# Designing a minibinder for a glyoxalase-family protein

The target is a glyoxalase/fosfomycin resistance/dioxygenase domain-containing protein from Lactobacillaceae.

Target sequence: MKTRVVLYVNDVDMSVDFWTMEFGGEVSDRQTLNGGYQNVIVKVSSEMELSIFPKDYIQIYAPEIPETVPSLMFFSEDFYHLHEEILSASEISEVNGVLTFNFQDPEGNMFVMAKA

Starting binder sequence: MEDIEERRRRRLKKYVKKFKRRKKKLEDIAKNDFGEELKEDMKEFNRVWNEMKDIEKQRKLDYKKQRPVKKELRDLMYKIMAKIRELRRR

Backbone model:
């Protein structure tokens, strides 16, 4: 099973830069939408992709769709490397025996990284 | 563990290259569209950019000094892009 999570963002380019350069994902597809907008697919693991999706498109073409961003927790063996690369990373803490830190995307959405 | 200093220098160079492209885009917008509205923002962005360039030139990278400057540059970029979006909605 593969999961794709949609992240609604104001600036697709800045979000893609974050999810690739800081987070370490890879662009796997670019999908043209009506009105010249783009949805960019970023592969973050073999089983998970992110859809970096423009809020402007939803507001214009499908305003009935909620543009909420889900809370996500990522488990990574590259935990310490990612802590160094992700500029918004909090101090490392321990929750129920698991090392974690919080981080934000360019839009201010909060996420959690956990040590696998 | 791979060579931490070498990895950090490679990552900084890649980061600077990425932001240089973004800086050029902002300069074009400031020159052609919203010059007065962005004047002070671009001045502050350029100040921090020059600080980043100075760090890049150092023979031995100071990671503790580098990270706050990267964060400030990124935050300024986000602020300016948000302001451009607002200006275009009018």
């Amino acid at each position: 099973m593969k999961t794709r999570v949609v992240l609604y963002v104001n600036d697709v380019d800045m979000s893609v830069d974050f999810w690739t350069m800081e987070f370490g994902g890879e662009v796997s597809d670019r999908q043209t939408l009506n009105g010249g907008y783009q949805n960019v697919i970023v592969k973050v693991s073999s089983e998970m992709e992110l859809s970096i999706f423009p809020k402007d498109y939803i507001q214009i073409y499908a305003p009935e769709i909620p543009e909420t961003v889900p809370s996500l927790m990522f488990f990574s063996e590259d935990f310490y490397h990612l802590h160094e690369e992700i500029l918004s990373a909090s101090e490392i803490s321990e929750v129920n025996g698991v090392l974690t830190f919080n981080f934000q995307d360019p839009e201010g959405n909060m996420f959690v990284m956990a040590k696998a | 563990m791979e060579d931490i200093e070498e990895r950090r220098r490679r990552r900084l160079k890649k980061y600077v290259k990425k932001f240089k492209r973004r800086k050029k885009k902002l300069e074009d917008i400031a020159k052609n569209d919203f010059g007065e509205e962005l004047k002070e923002d671009m001045k502050e962005f350029n100040r921090v950019w020059n600080e980043m360039k100075d760090i890049e030139k150092q023979r031995k990278l100071d990671y503790k000094k580098q990270r706050p400057v990267k964060k400030e540059l990124r935050d300024l970029m986000y602020k300016i892009m948000a302001k451009i979006r607002e200006l275009r909605r009018r």

All structures and binding outcomes here are computed predictions, not measurements.

## Around target D13 and L87

Q: With K to R at position 25 and K to S at position 70, does the binder hold the target more tightly or more loosely than the starting design?

A: More loosely, the prediction says, so the starting design remains the current lead. Binder K25 only grazes target D13, while K70 rests against target L87. The variant has no reliable pose, but serine may be too short to reach that leucine.

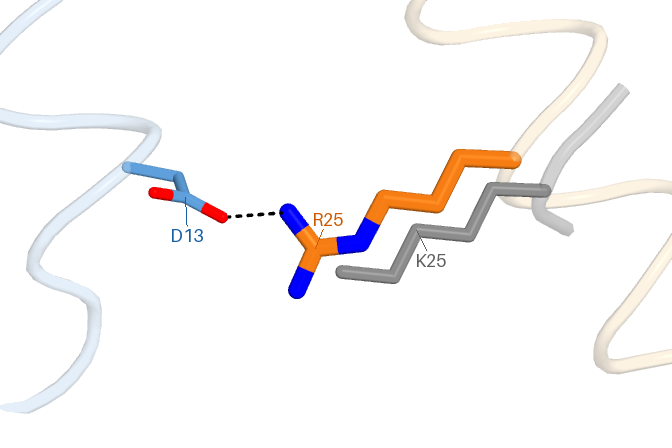
K to R at position 25 near target D13, with the old side chain gray, the new one orange and target residues blue. Throughout, dashed lines are the polar contacts of just the one model drawn; the description keeps to bonds found in a majority of the models.

Q: What happens to affinity with K to R at position 25 and K to F at position 71?

A: Predicted affinity falls. Binder K25 and K71 only brush target D13 and L87, respectively, and the variant cannot be placed with confidence. Such light contacts do not explain the loss.

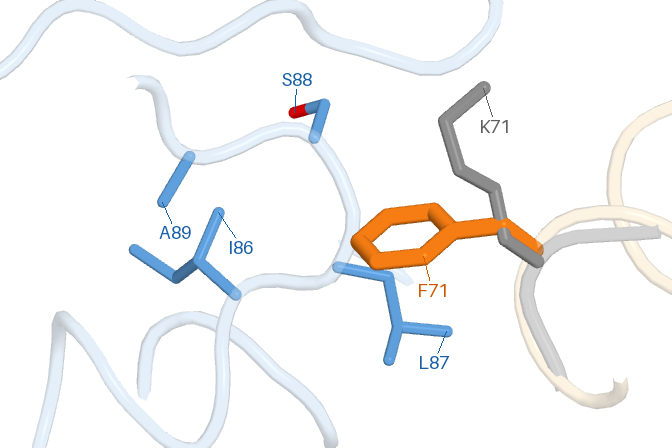
K to F at position 71, laid onto the earlier pose beside target I86, L87, S88 and A89.

## The target's acidic patches

Q: Might R to Y at position 7 and K to V at position 14 be expected to weaken binding?

A: Yes, poorer binding is expected. Binder R7 hydrogen-bonds to target H81 and forms a salt bridge with E84, while binder K14 lies against target M21. The new pose is uncertain, but tyrosine cannot supply the charge and valine has less reach, so either could contribute.

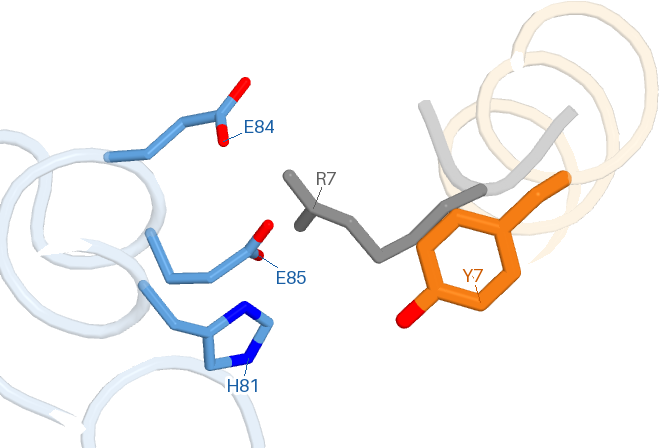
R to Y at position 7, laid onto the earlier pose beside target H81, E84 and E85.

Q: Should I expect R to K at position 11 and R to Q at position 85 to leave binding intact, or change it?

A: Expect a change for the worse. Binder R11 pairs with target E85 and hydrogen-bonds to the M21 backbone. Binder R85 hydrogen-bonds to target N10 and pairs with D56. No dependable pose emerges, perhaps because lysine bridges partners less readily than arginine, or because glutamine lacks the charge.

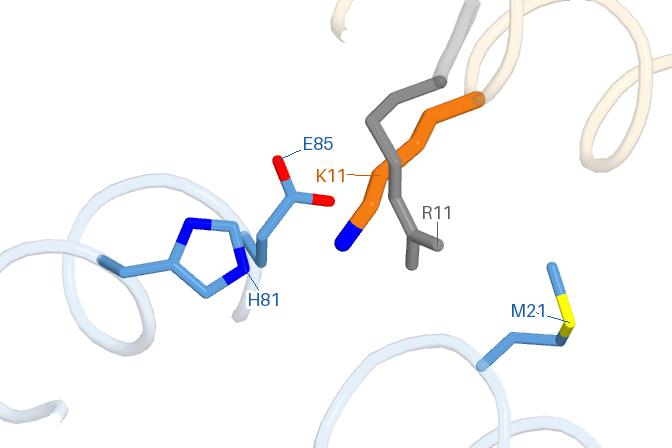
R to K at position 11, with target M21, H81 and E85.

Q: Does the binder lose or gain affinity with R to M at position 7 and R to N at position 22?

A: It loses predicted affinity. Binder R22 forms salt bridges with target D13 and D17, as binder R7 does with target E84. The variant's placement is unresolved, and removing positive charge from both acidic patches is a plausible cause.

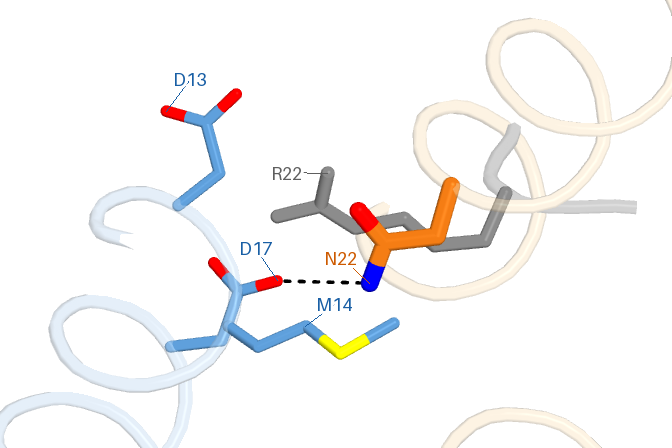
R to N at position 22, with target D13, M14 and D17.

Q: This step combines R to K at position 7, R to V at position 11, K to Y at position 25 and Y to H at position 63. Is binding tighter or looser?

A: Looser, as modelled, with no trustworthy pose. In the current lead, binder R7 and Y63 hold target E84, R11 holds target E85, and K25 skims target D13. Valine cannot keep the E85 salt bridge, though any of these mutations could share the blame.

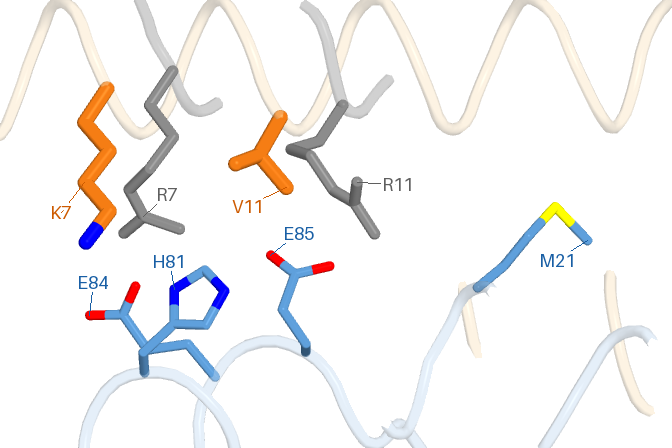
R to V at position 11 and R to K at position 7, with target M21, H81, E84 and E85.

Q: How does affinity respond to R to E at position 11, Y to M at position 15, R to E at position 22 and Y to G at position 78?

A: Computed affinity falls, and the new contacts are uncertain. Both arginines face target carboxylates (E85, D13 and D17), which would probably repel glutamate. Binder Y15 leans on target L87, and glycine removes the Y78 ring that covers target M14 and P106.

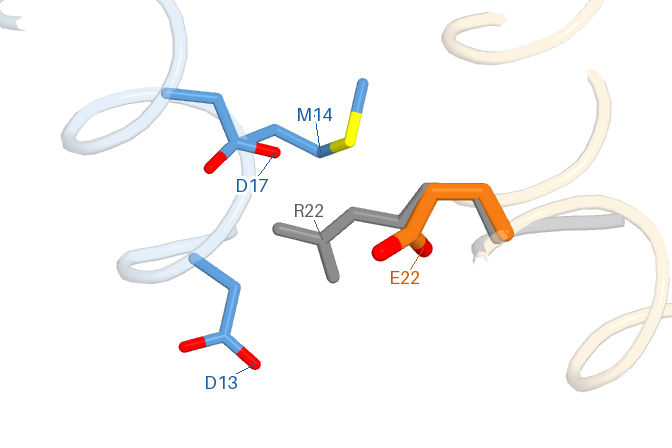
R to E at position 22, laid onto the earlier pose beside target D13, M14 and D17.

Q: Might the variant with R to N at position 8 and Y to T at position 63 bind more poorly?

A: Yes, that is the prediction. Both original residues engage target E84, R8 through a salt bridge and Y63 through packing and a hydrogen bond to its backbone. The variant lacks a convincing pose, and its shorter, neutral side chains may fail to reach that glutamate.

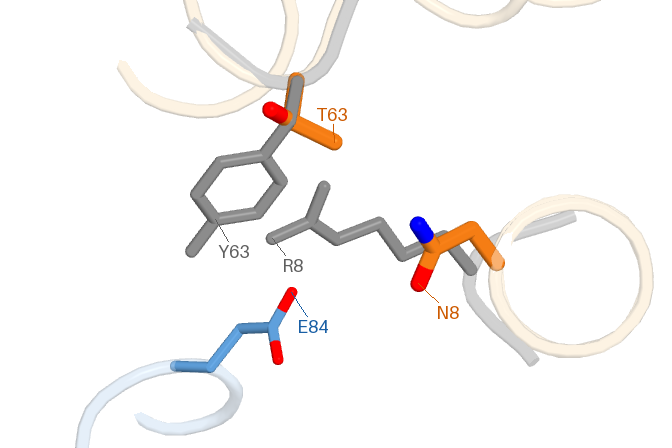
Y to T at position 63 and R to N at position 8, laid onto the earlier pose beside target E84.

Q: Do R to S at position 7 and Y to V at position 63 preserve binding, or change it?

A: They change predicted binding for the worse, leaving the pose in doubt. Serine gives up the charge that binder R7 offers target E84, and valine lacks the hydroxyl of Y63. This again suggests that the grip around E84 matters.

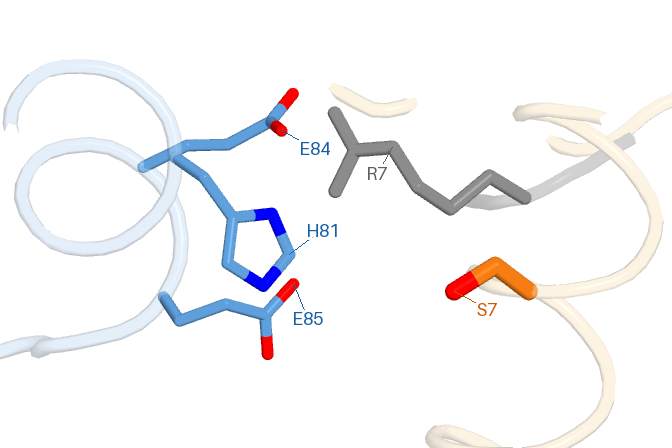
R to S at position 7, with target H81, E84 and E85.

## The target surface from D11 to E22

Q: Is affinity lost or gained with K to R at position 14, K to I at position 18, M to L at position 81 and R to Y at position 89?

A: The model predicts a loss. Binder K14 and K18 rest on target M21, and K18 also pairs with target D17. Binder M81 hardly reaches target D11, and R89 has no lasting partner. Without a reliable new pose, the cause stays open.

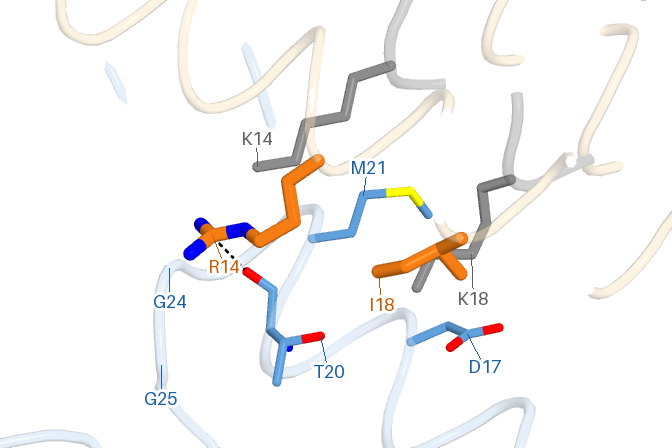
K to I at position 18 and K to R at position 14, with target D17, T20, M21, G24 and G25.

Q: With D to T at position 3, K to F at position 18, R to E at position 74 and M to R at position 81, is binding tighter or looser?

A: Far tighter, by prediction, and this variant becomes the current lead. Where binder M81 merely grazes target D11, R81 forms salt bridges with D11 and D13 and lies against M14. A long, positive side chain suits this acidic patch and may drive the gain, although the step does not isolate it.

The other mutations look less helpful. Binder F18 touches target D17 without the former salt bridge, and position 3 still has no steady contact. Binder E74 keeps the packing against target L87 but sits near the like charge of target E22.

Elsewhere, binder K71 gains contact with target L87 and S88, and binder Y78 with target D11. Binder R22 loses its hydrogen bond to the target D13 backbone, and R85 loses one to target N10.

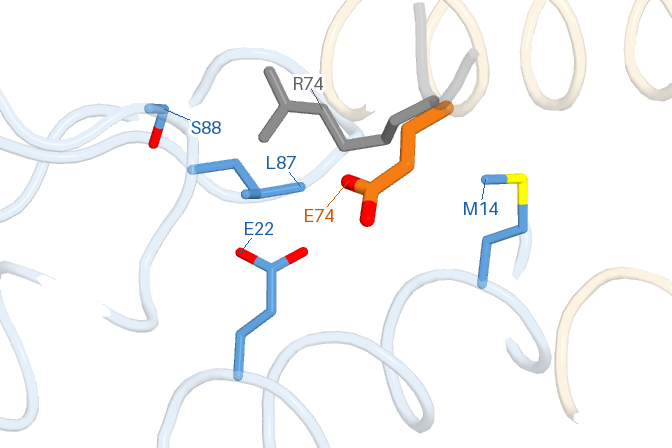
R to E at position 74, with target M14, E22, L87 and S88.

## The target's L87 loop and the binder's outer surface

Q: What happens to affinity when R to K at position 59 and R to K at position 67 enter the current lead?

A: Predicted affinity falls sharply, and no clear pose remains. Binder R67 hydrogen-bonds to the backbone of target E84, I86 and L87, a network lysine may only partly reproduce. Binder R59 sits in a loop without steady target contact, so the contacts cannot explain any part it plays.

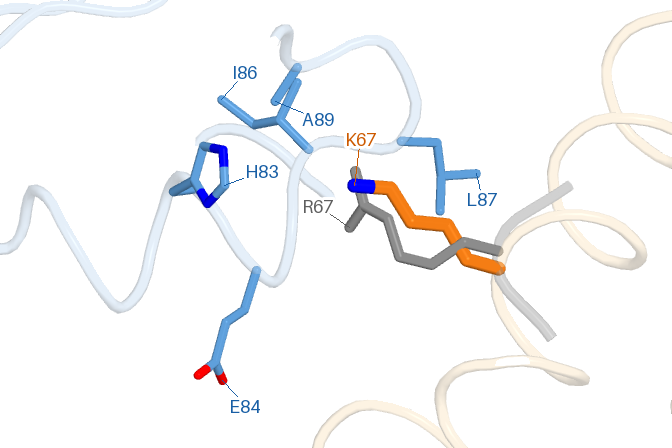
R to K at position 67, with target H83, E84, I86, L87 and A89.

Q: Might Y to W at position 15 and R to K at position 67 be expected to weaken binding?

A: No, better binding is expected, and both mutations are carried forward. Binder Y15 only brushes target L87 in the preceding lead, whereas W15 spreads across target M21, E22 and L87. Binder K67 still rests on L87 and hydrogen-bonds to the backbone of target H83 and I86.

Since K67 also appears in the previous step, the larger ring is the likelier source of the gain, though neither mutation is tested alone. Lysine can evidently serve at position 67 in this setting.

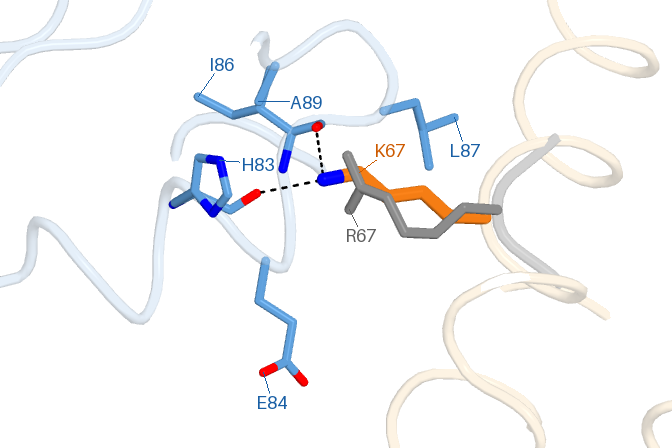
R to K at position 67, beside target H83, E84, I86, L87 and A89.

Q: Should K to A at position 39 and K to R at position 79 leave binding intact, or change it?

A: Predicted binding stays about the same, and the current lead is kept without them. Neither binder position, in helix 2 and helix 3 respectively, has steady target contact before or after, which fits the result.

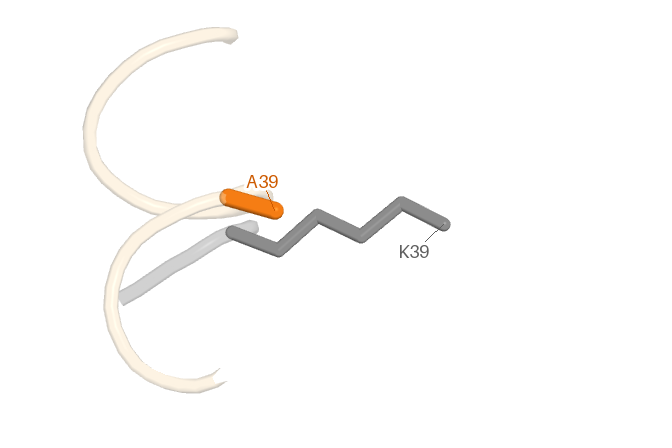
K to A at position 39, with no target residue close enough to draw.

## Along binder helices 1 and 3

Q: Does the binder lose or gain affinity with F to W at position 18 and K to E at position 70?

A: It loses a great deal of predicted affinity. Binder F18 lies against target D17 and M21, and K70 against target L87. The variant cannot be positioned reliably. Tryptophan may be too bulky here, or another glutamate may be unwelcome against an acidic surface.

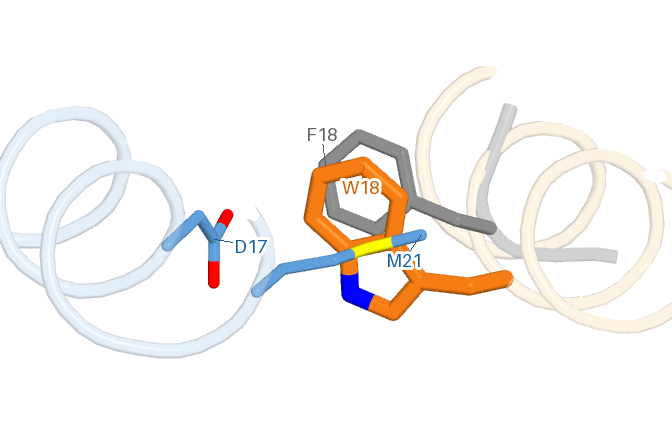
F to W at position 18, laid onto the earlier pose beside target D17 and M21.

Q: Do K to I at position 71 and R to L at position 81 tighten or loosen binding?

A: They loosen it greatly in the model, and the pose becomes uncertain. Binder K71 contacts target L87 and S88, while R81 pairs with target D11 and D13. Leucine cannot make those salt bridges, which supports a role for R81, although the isoleucine may also hurt.

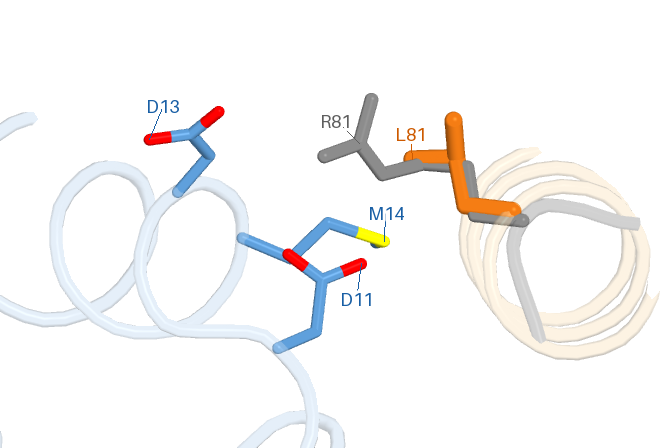
R to L at position 81, laid onto the earlier pose beside target D11, D13 and M14.

Q: What becomes of affinity with K to Y at position 14 and R to K at position 22?

A: Computed affinity drops steeply, with no credible pose. Binder K14 rests on target M21, and R22 pairs with target D17. Lysine keeps the charge at position 22, so arginine's shape may matter there, or tyrosine may fit poorly at position 14.

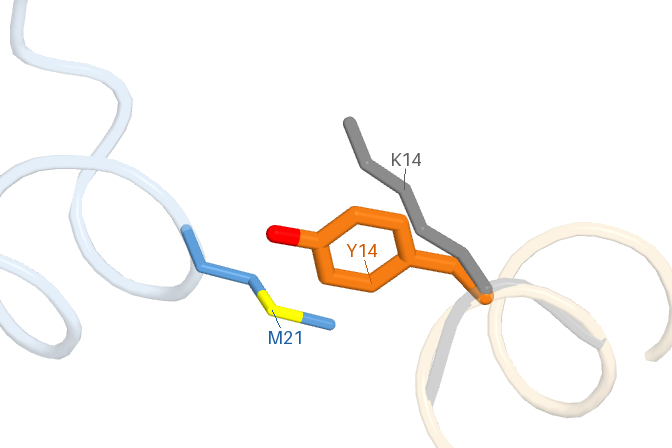
K to Y at position 14, laid onto the earlier pose beside target M21.

Q: Might binding be poorer with R to H at position 7, F to Y at position 18, Y to F at position 63 and K to V at position 67?

A: Yes, far poorer binding is expected. Binder F63 and V67 lose their predecessors' hydrogen bonds to the target backbone and scarcely reach target E84 and L87. Binder H7 trades the salt bridge with target E84 for a hydrogen bond to E85. Binder R8 and K71 also lose packing, and R11 its bond to the target M21 backbone.

These losses appear to outweigh the gains. Binder Y18 hydrogen-bonds to target D17 and R11 to the target E84 backbone, while binder K14 and K70 form salt bridges with target E85 and E22, respectively.

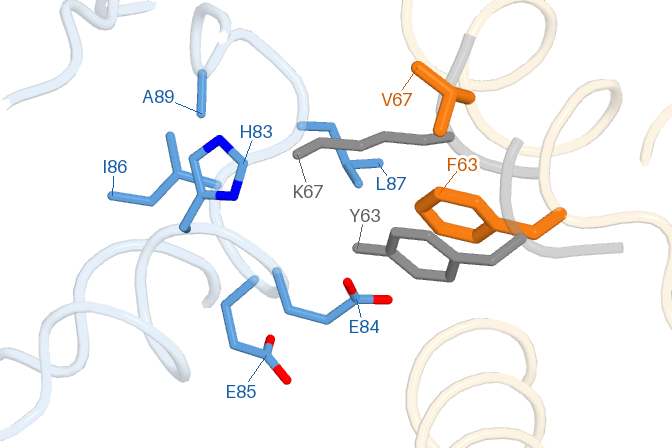
K to V at position 67 and Y to F at position 63, with target H83, E84, E85, I86, L87 and A89.

## The whole interface

The best design carries T3, W15, F18, K67, E74 and R81, and is predicted to bind far better than the start.

Its sequence: METIEERRRRRLKKWVKFFKRRKKKLEDIAKNDFGEELKEDMKEFNRVWNEMKDIEKQRKLDYKKQKPVKKELEDLMYKIRAKIRELRRR

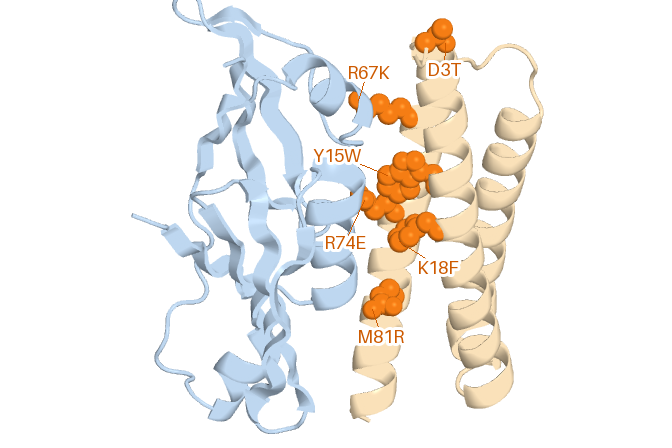
The final complex, with the target pale blue, the binder pale orange and side chains that differ from the start as orange spheres.

The predictions favor long, positive side chains facing the target's acidic patches. Binder R7, R8 and R11 meet target E84 and E85, while binder R22, R81, R85 and R89 cover target D17, D13, D11 and D56.

They also favor aromatic packing, with binder W15 across target M21 and L87, F18 over target D17 and M21, and Y78 against target M14 and P106. Binder positions 63 and 67 seem to need hydrogen-bond donors that reach the target backbone: tyrosine at 63, and lysine or arginine at 67.

The predictions argue against neutralizing or reversing the salt-bridging arginines, shortening the backbone-binding side chains, or assuming that a bigger ring always helps. Because every step combines mutations, these preferences are inferences rather than isolated effects.